# Fitting a minibinder to an Rrf2 family regulator

A surface rich in lysine and arginine poses a mixed chemical problem: their charged tips invite salt bridges, their long stems offer nonpolar contact, and the exposed backbone between them needs hydrogen-bond partners. This site, on an Rrf2 family transcriptional regulator from Bacteroidota, presented all three to an 80-residue helical minibinder.

Target sequence: MSRIVNLSEAASIALHSMIIVARSKRMINLNEIAEMMGTSKNHLAKITQILVKRNFLKSTRGPSGGFVLKKTADKISLLEIFECIEGSIENEGCPLDKQICPFGKCLMGNIFHKVTDEVKDYMRTQTLKDYIETGFNQNLKK

Starting binder: SDDAEEYYKEAEKLIKKLKKTKPDKAKKVKKLLKKAKDGKEDADELIDALLDEADDNGGDDEYMRVLFAIHQFMNYNADD

Predicted starting complex, target first:
Amino acid sequence: MSRIVNLSEAASIALHSMIIVARSKRMINLNEIAEMMGTSKNHLAKITQILVKRNFLKSTRGPSGGFVLKKTADKISLLEIFECIEGSIENEGCPLDKQICPFGKCLMGNIFHKVTDEVKDYMRTQTLKDYIETGFNQNLKK
Amino acid sequence: SDDAEEYYKEAEKLIKKLKKTKPDKAKKVKKLLKKAKDGKEDADELIDALLDEADDNGGDDEYMRVLFAIHQFMNYNADD
């Protein structure tokens, strides 16, 4: 399958699990999140541990425990979550890396930079609050 | 926000119920809810206070529901 933009499974799990926690009407545990997402409990556990370590989530103890946001939803951008998992989004050089183009201009250079900038800017401006207040639960299409 | 008002009303309802069985805990969370409503205090400090109470009281389901309601009120009330 060919894609111009690629979101890793780990980044997808992190973003969706954070939104699920932010929107939950009750305290929600690992098993419940994994069931809602249809994902491996082991993979989700690894990702949520990173999110806890980086102060995006708190895991509370006990039979009534679960995950909650460590900061208010308006303070957590999609970009912060993405970069927590994947590292900084790079917008430099040729996307094919290590290739020396024989021409005076890159065949693909400005379009990949433009797309990268647009995605980064979108994620920077979106916070979890945007996904808990807007009727997002009724329609995922924006 | 309608969701913020919903969580605020939920917290008030649960605190009234909690007061009948655990008045000291009800008093504590009533103060936390007032601080969250007032918005005068640092939200990060209030979140930390709520989470400390949750860590200390994980076996008390009724109390945890109150703490969660206050936390969600803060999430939905941000920028209001």

All structures and binding outcomes here were computed, not measured. Each round was compared with the reference, the best design up to that point, and its mutations were kept only if they improved on it. Residues belong to the binder unless marked as the target's.

## Helix 3 and the target's lysines

In round 1, the binder carrying leucine 51 to isoleucine and alanine 78 to proline was predicted to bind comparably to the reference. Ile51 stayed against target Lys58 but traded target Lys70 for target Val68. At the end of helix 4, Pro78 gave up a backbone hydrogen bond to target Lys129. The salt bridges from Asp44 and Asp55 also disappeared, perhaps offset by a new bond from Asp55 to the backbone of target Arg61.

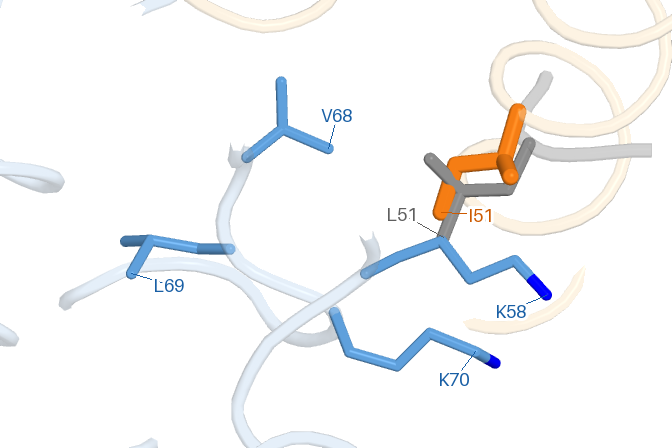
Leucine 51 to isoleucine, with the old side chain gray, the new one orange, and target Lys58, Val68 and Lys70 blue. These views use one predicted model apiece and draw its polar contacts as dashes; the text counts only contacts that most of the models share.

Round 2, aspartate 48 to arginine with aspartate 55 to glutamate, strongly disfavored predicted binding. The aspartates had paired with target Lys70 and Lys58, respectively, and the variant could not be placed reliably. Arginine facing a lysine suggests repulsion, though neither mutation was tested alone.

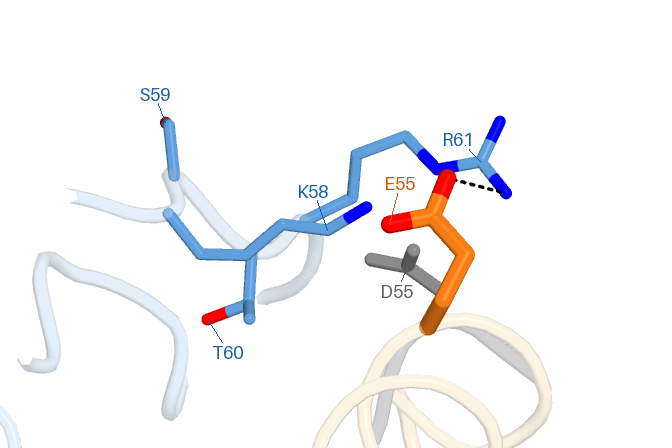
Aspartate 55 to glutamate beside target Lys58 through Arg61.

## The face of helix 4 and its neighbors

For phenylalanine 68 to aspartate and histidine 71 to arginine in round 3, the computed verdict was highly unfavorable. Phe68 had covered target Lys25, Arg26, Met27 and Val68, while His71 hydrogen-bonded to the backbone of target Leu69. No dependable complex emerged, plausibly because charged groups are costly to strip of water.

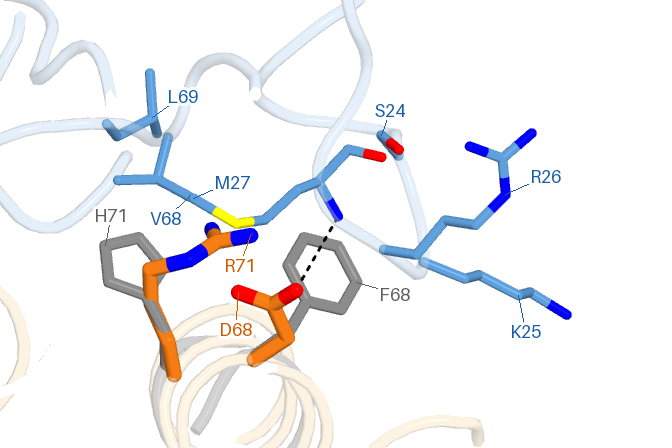
Phenylalanine 68 to aspartate and histidine 71 to arginine near target Met27, Val68 and Leu69.

Computationally, round 4's binder, with tyrosine 7 to phenylalanine and aspartate 61 to glutamate, bound far worse than the reference. Tyr7 on helix 1 had only grazed target Ser24 and Lys25, while Asp61 at the start of helix 4 had hydrogen-bonded to target Ser64. The variant's placement was too uncertain to reveal a cause.

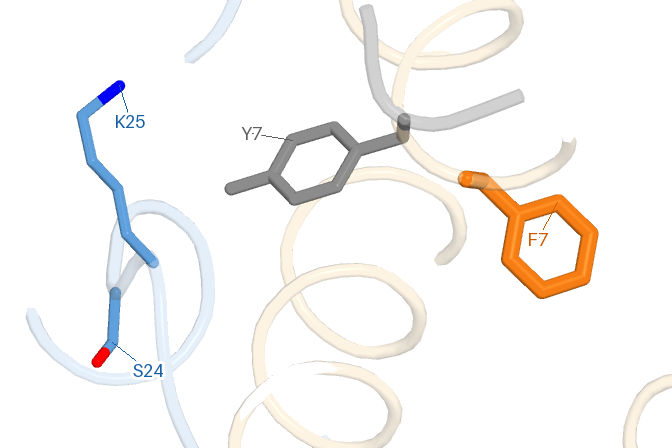
Tyrosine 7 to phenylalanine, overlaid on the earlier pose, near target Ser24 and Lys25.

In round 5, glycine 58 to leucine with histidine 71 to valine sharply weakened modelled binding, leaving no trustworthy pose. Valine cannot reproduce histidine's side-chain bond to target Leu69. Leucine may also have crowded the binder's loop where Gly58 had skirted target Arg61 through Ser64.

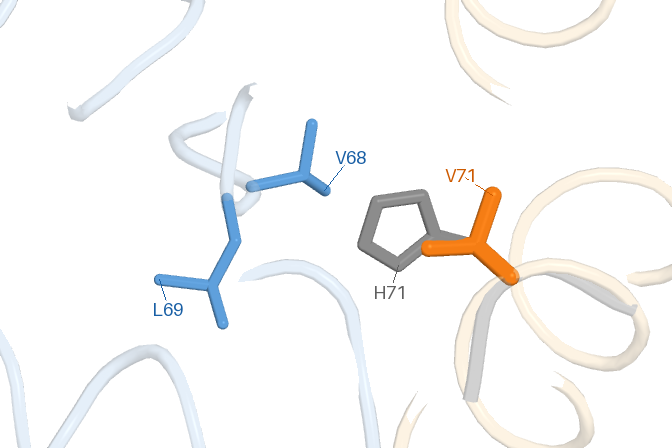
Histidine 71 to valine beside target Val68 and Leu69.

Round 6 paired phenylalanine 68 to threonine with aspartate 79 to glutamate, and the prediction was very unfavorable. The model found no convincing arrangement. Asp79 had been marginal, near target Asp74 and Lys129, so losing the broad ring at 68 seemed the likelier cause.

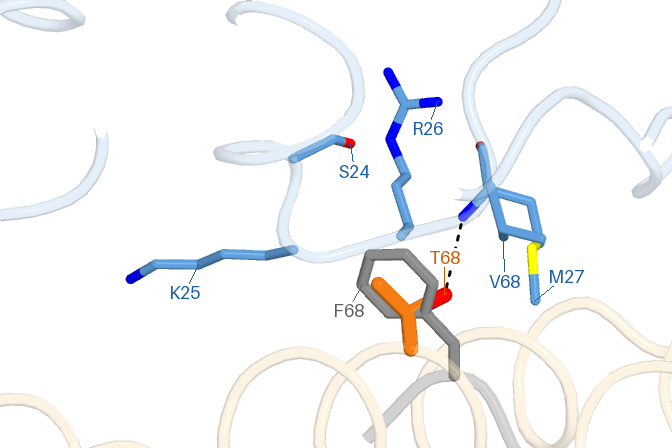
Phenylalanine 68 to threonine near target Ser24 through Met27 and Val68.

With aspartate 61 to proline and phenylalanine 68 to tyrosine, round 7's binder was predicted to bind better and became the reference. Tyr68 kept the ring's contacts and added hydrogen bonds to the backbone of target Ser24 and Arg26. Pro61 surrendered the bond to target Ser64, but Gly58 gained a backbone bond to that serine. Proline often suits a helix's first turn and may have steadied the loop, so either mutation could have helped.

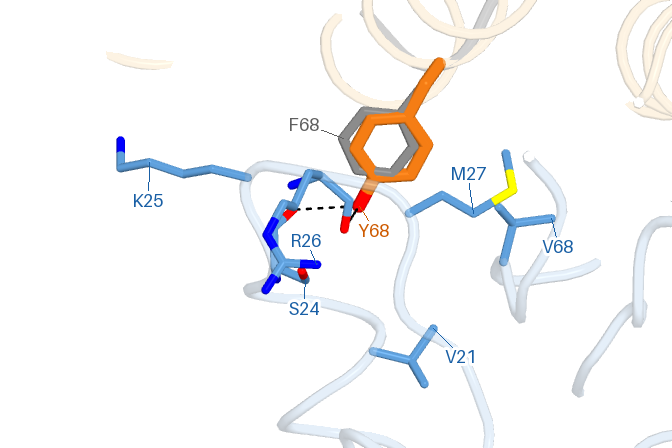
Phenylalanine 68 to tyrosine among target Ser24, Arg26, Met27 and Val68.

## The interface rim and the loop before helix 4

Aspartate 3 to tyrosine with glycine 59 to aspartate favored computed binding in round 8, and both were carried forward. Tyr3 on helix 1 rested against target Glu133, which Asp3 had scarcely reached, possibly adding contact while relieving repulsion. Asp59 stayed at the fringe of target Pro63, and Tyr68 lost its bond to target Arg26.

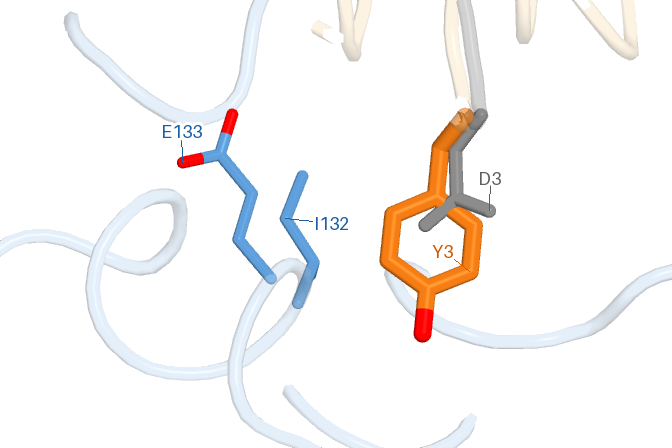
Aspartate 3 to tyrosine beside target Ile132 and Glu133.

For round 9's aspartate 59 to tyrosine and tyrosine 76 to isoleucine, the predicted verdict was strongly unfavorable. Tyr76 on helix 4 had lain against target Ile132 and Glu133, bonding to the former's backbone. The shorter isoleucine hardly reached them, and Gln72 lost its bond to target Ala22. New contacts from Tyr59 to target Gly62 and Pro63 apparently could not compensate.

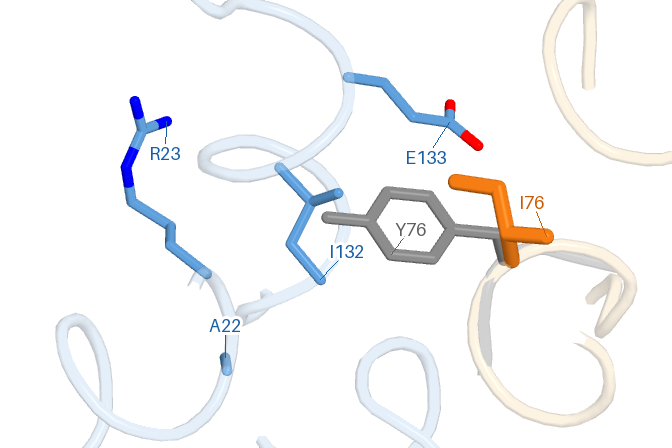
Tyrosine 76 to isoleucine near target Ala22, Ile132 and Glu133.

In round 10, the binder with aspartate 55 to serine and aspartate 60 to glutamine bound worse in the model. Serine lost the salt bridge to target Lys58 and the bond to target Arg61, while Gln60 remained peripheral. Ala54 also left target Thr60, and Gly58 lost a bond to target Ser64, suggesting that the whole corner loosened.

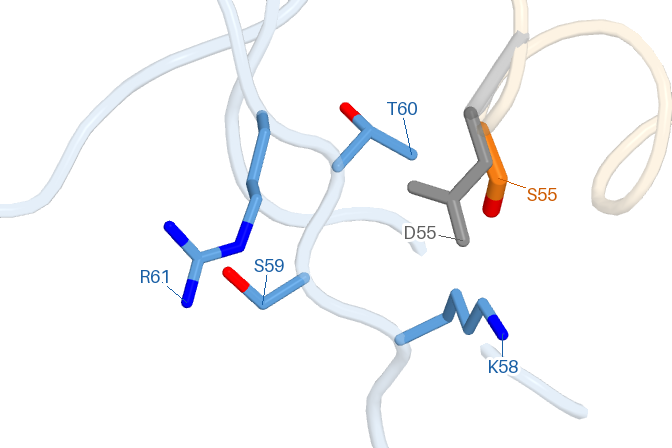
Aspartate 55 to serine alongside target Lys58 through Arg61.

Proline 61 to glutamate with asparagine 75 to histidine, in round 11, heavily disfavored predicted binding and left the pose unresolved. Asn75 on helix 4 had bridged the backbones of target Ala22 and Ala73. Its compact amide can both donate and accept hydrogen bonds, in a geometry histidine may not match. Losing proline could also have contributed.

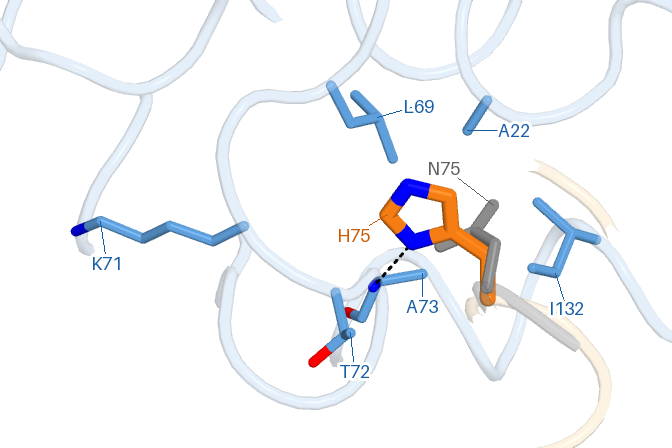
Asparagine 75 to histidine near target Ala22, Thr72 and Ala73.

Round 12 brought glycine 58 to glutamine and tyrosine 76 to histidine, with a much worse computed result. Gln58 bonded to target Arg61 in place of target Ser64, and His76 bonded to target Glu133 in place of target Ile132. Meanwhile Ile47, Leu51 and Ala54 each lost a contact, so the new bonds may have come at the expense of helix 3's fit.

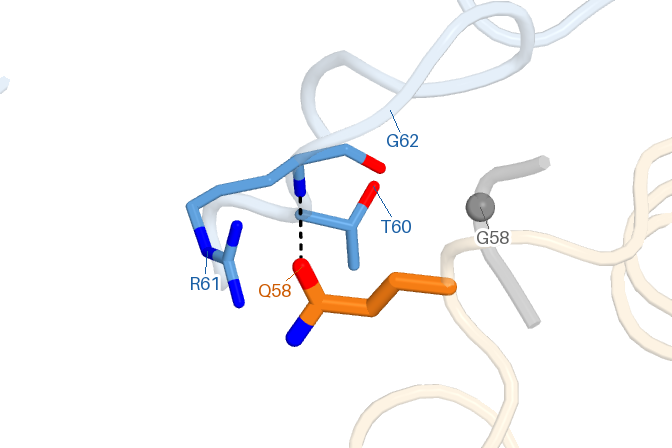
Glycine 58 to glutamine beside target Thr60, Arg61 and Gly62.

## Helices 3 and 4 across the target's strands

Carrying aspartate 55 to leucine and arginine 65 to glutamine, round 13's binder was expected to bind less well than the reference. Leu55 made a backbone bond to target Arg61 but could form no salt bridge, and neither residue at 65 engaged the target consistently. As with serine at 55, Ala54 left target Thr60 and Gly58 lost a bond to target Ser64.

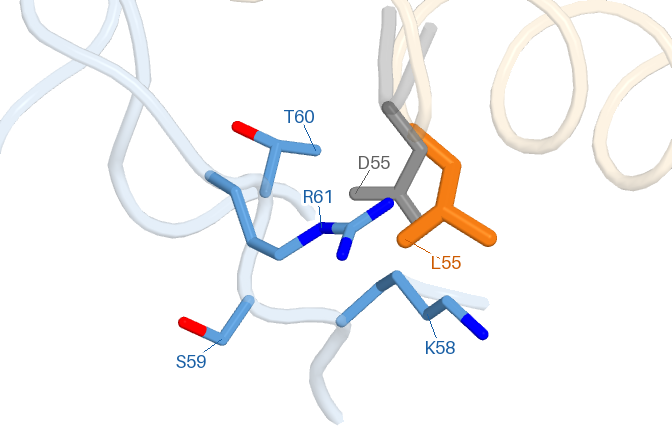
Aspartate 55 to leucine near target Lys58 through Arg61.

In round 14, arginine 65 to glutamine with tyrosine 68 to leucine disfavored modelled binding. Leucine still met target Lys25, Arg26 and Met27 but lost target Val68 and the bond to target Ser24. Hydrophobicity alone seemed insufficient, although an indirect cost from Gln65 could not be excluded.

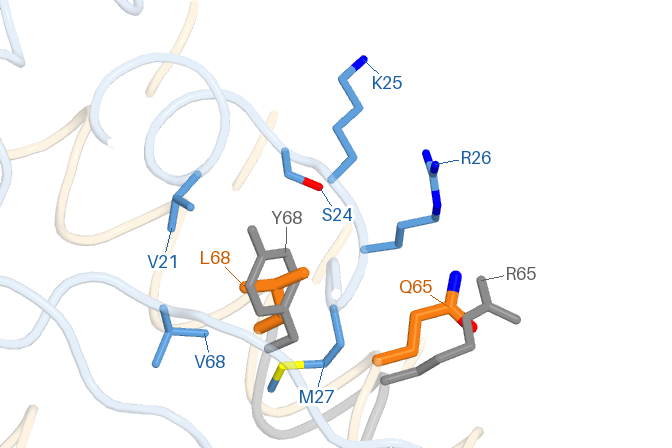
Tyrosine 68 to leucine and arginine 65 to glutamine, with target Ser24, Met27 and Val68.

For aspartate 44 to glutamine and alanine 54 to methionine in round 15, the predicted verdict was favorable, and this became the reference. Gln44 replaced a salt bridge to target Lys75 with a bond to the backbone of target Lys70 and contact with target Lys71. The longer, flexible Met54 kept target Thr60 and reached target Met27. Together these gains apparently outweighed several losses, including Asp48's salt bridge.

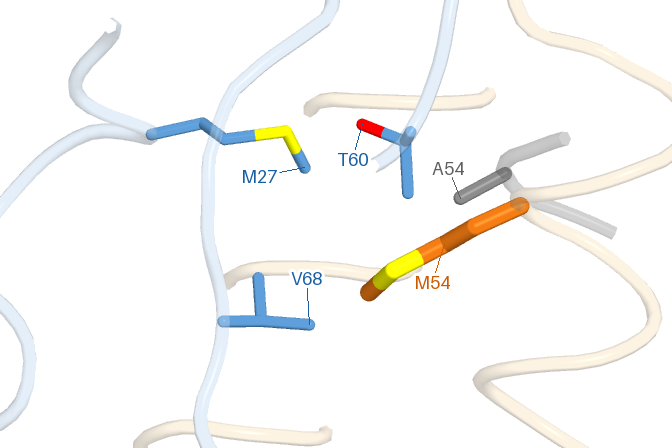
Alanine 54 to methionine beside target Met27, Thr60 and Val68.

Round 16's binder, with isoleucine 47 to alanine and proline 61 to glycine, was computed to bind far worse and had no reliable placement. Trimming Ile47 probably removed its contact with target Thr72, while glycine may have frayed the start of helix 4.

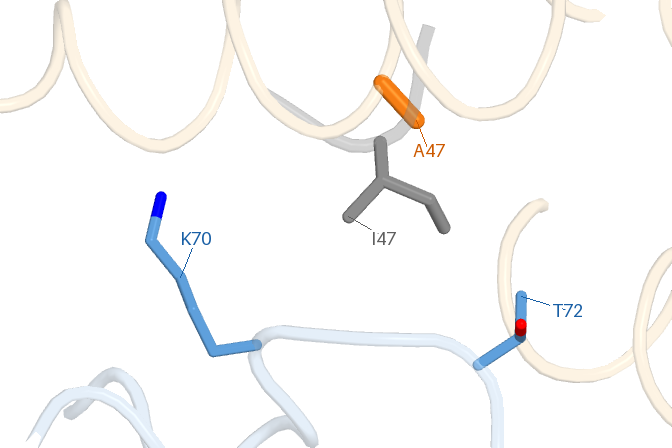
Isoleucine 47 to alanine near target Lys70 and Thr72.

Aspartate 55 to glutamine with tyrosine 68 to phenylalanine had a neutral influence on predicted binding in round 17. Phe68 retained the ring's contacts without its hydrogen bonds, Gln55 lost the salt bridge, and Met54 left target Met27. Gly58 regained a backbone bond to target Ser64, perhaps compensating. Neither the hydroxyl at 68 nor the charge at 55 appeared indispensable.

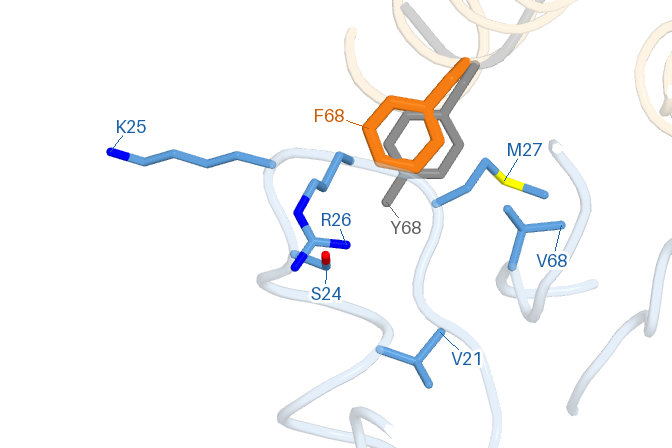
Tyrosine 68 to phenylalanine among target Ser24 through Met27 and Val68.

Looking at methionine 54 to phenylalanine and methionine 64 to alanine in round 18, the computed verdict was strongly unfavorable. Both methionines had touched target Met27, whereas their replacements met only target Ser64. The binder shifted, gaining some contacts but losing those from Gln44, Ile47 and Leu51 around target Lys70 and Thr72. A rigid ring and a small methyl group seemingly could not reproduce the methionines' fit.

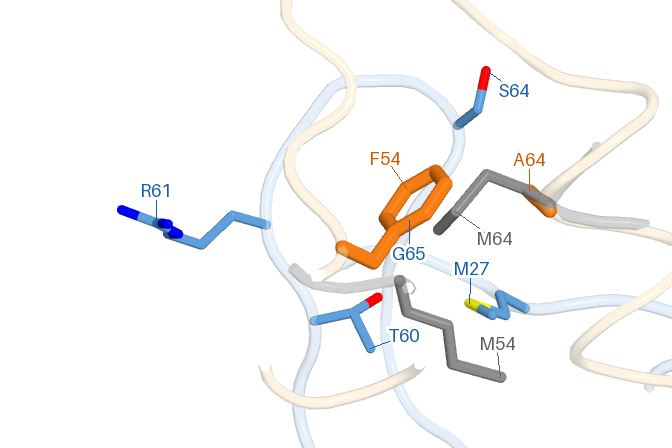
Methionine 54 to phenylalanine and methionine 64 to alanine, with the old binder overlaid on the new pose, near target Met27, Thr60 and Ser64.

## The interface as a whole

The best design came from round 15 and was predicted to bind far better than the start. It carried Tyr3, Gln44, Met54, Asp59, Pro61 and Tyr68.

Final binder: SDYAEEYYKEAEKLIKKLKKTKPDKAKKVKKLLKKAKDGKEDAQELIDALLDEMDDNGDDPEYMRVLYAIHQFMNYNADD

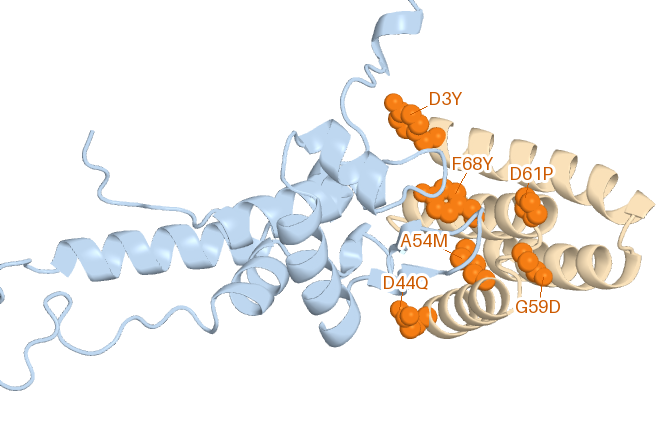
The final complex, with the target pale blue, the binder pale orange, and side chains that differ from the start as orange spheres.

Despite the site's positive charge, the predictions favored close packing and hydrogen bonds to the target's backbone, while several salt bridges proved expendable. On helix 4, that meant an aromatic ring at 68 over target Met27 and Val68, with His71, Gln72, Asn75 and Tyr76 bonding to exposed backbone. The favored design also had flexible methionines at 54 and 64 against target Met27, aliphatic residues at 47 and 51, glutamine at 44, tyrosine at 3, and Gly58 and Pro61 around the loop.

The predictions argued against nonaromatic residues at 68, bulk at 58, alanine at 47 or 64, arginine at 48, serine or leucine at 55, glutamate or glycine at 61, and disrupting the backbone-directed bonds from 71, 75 and 76. Because mutations always came in pairs, each single-position preference remains an inference.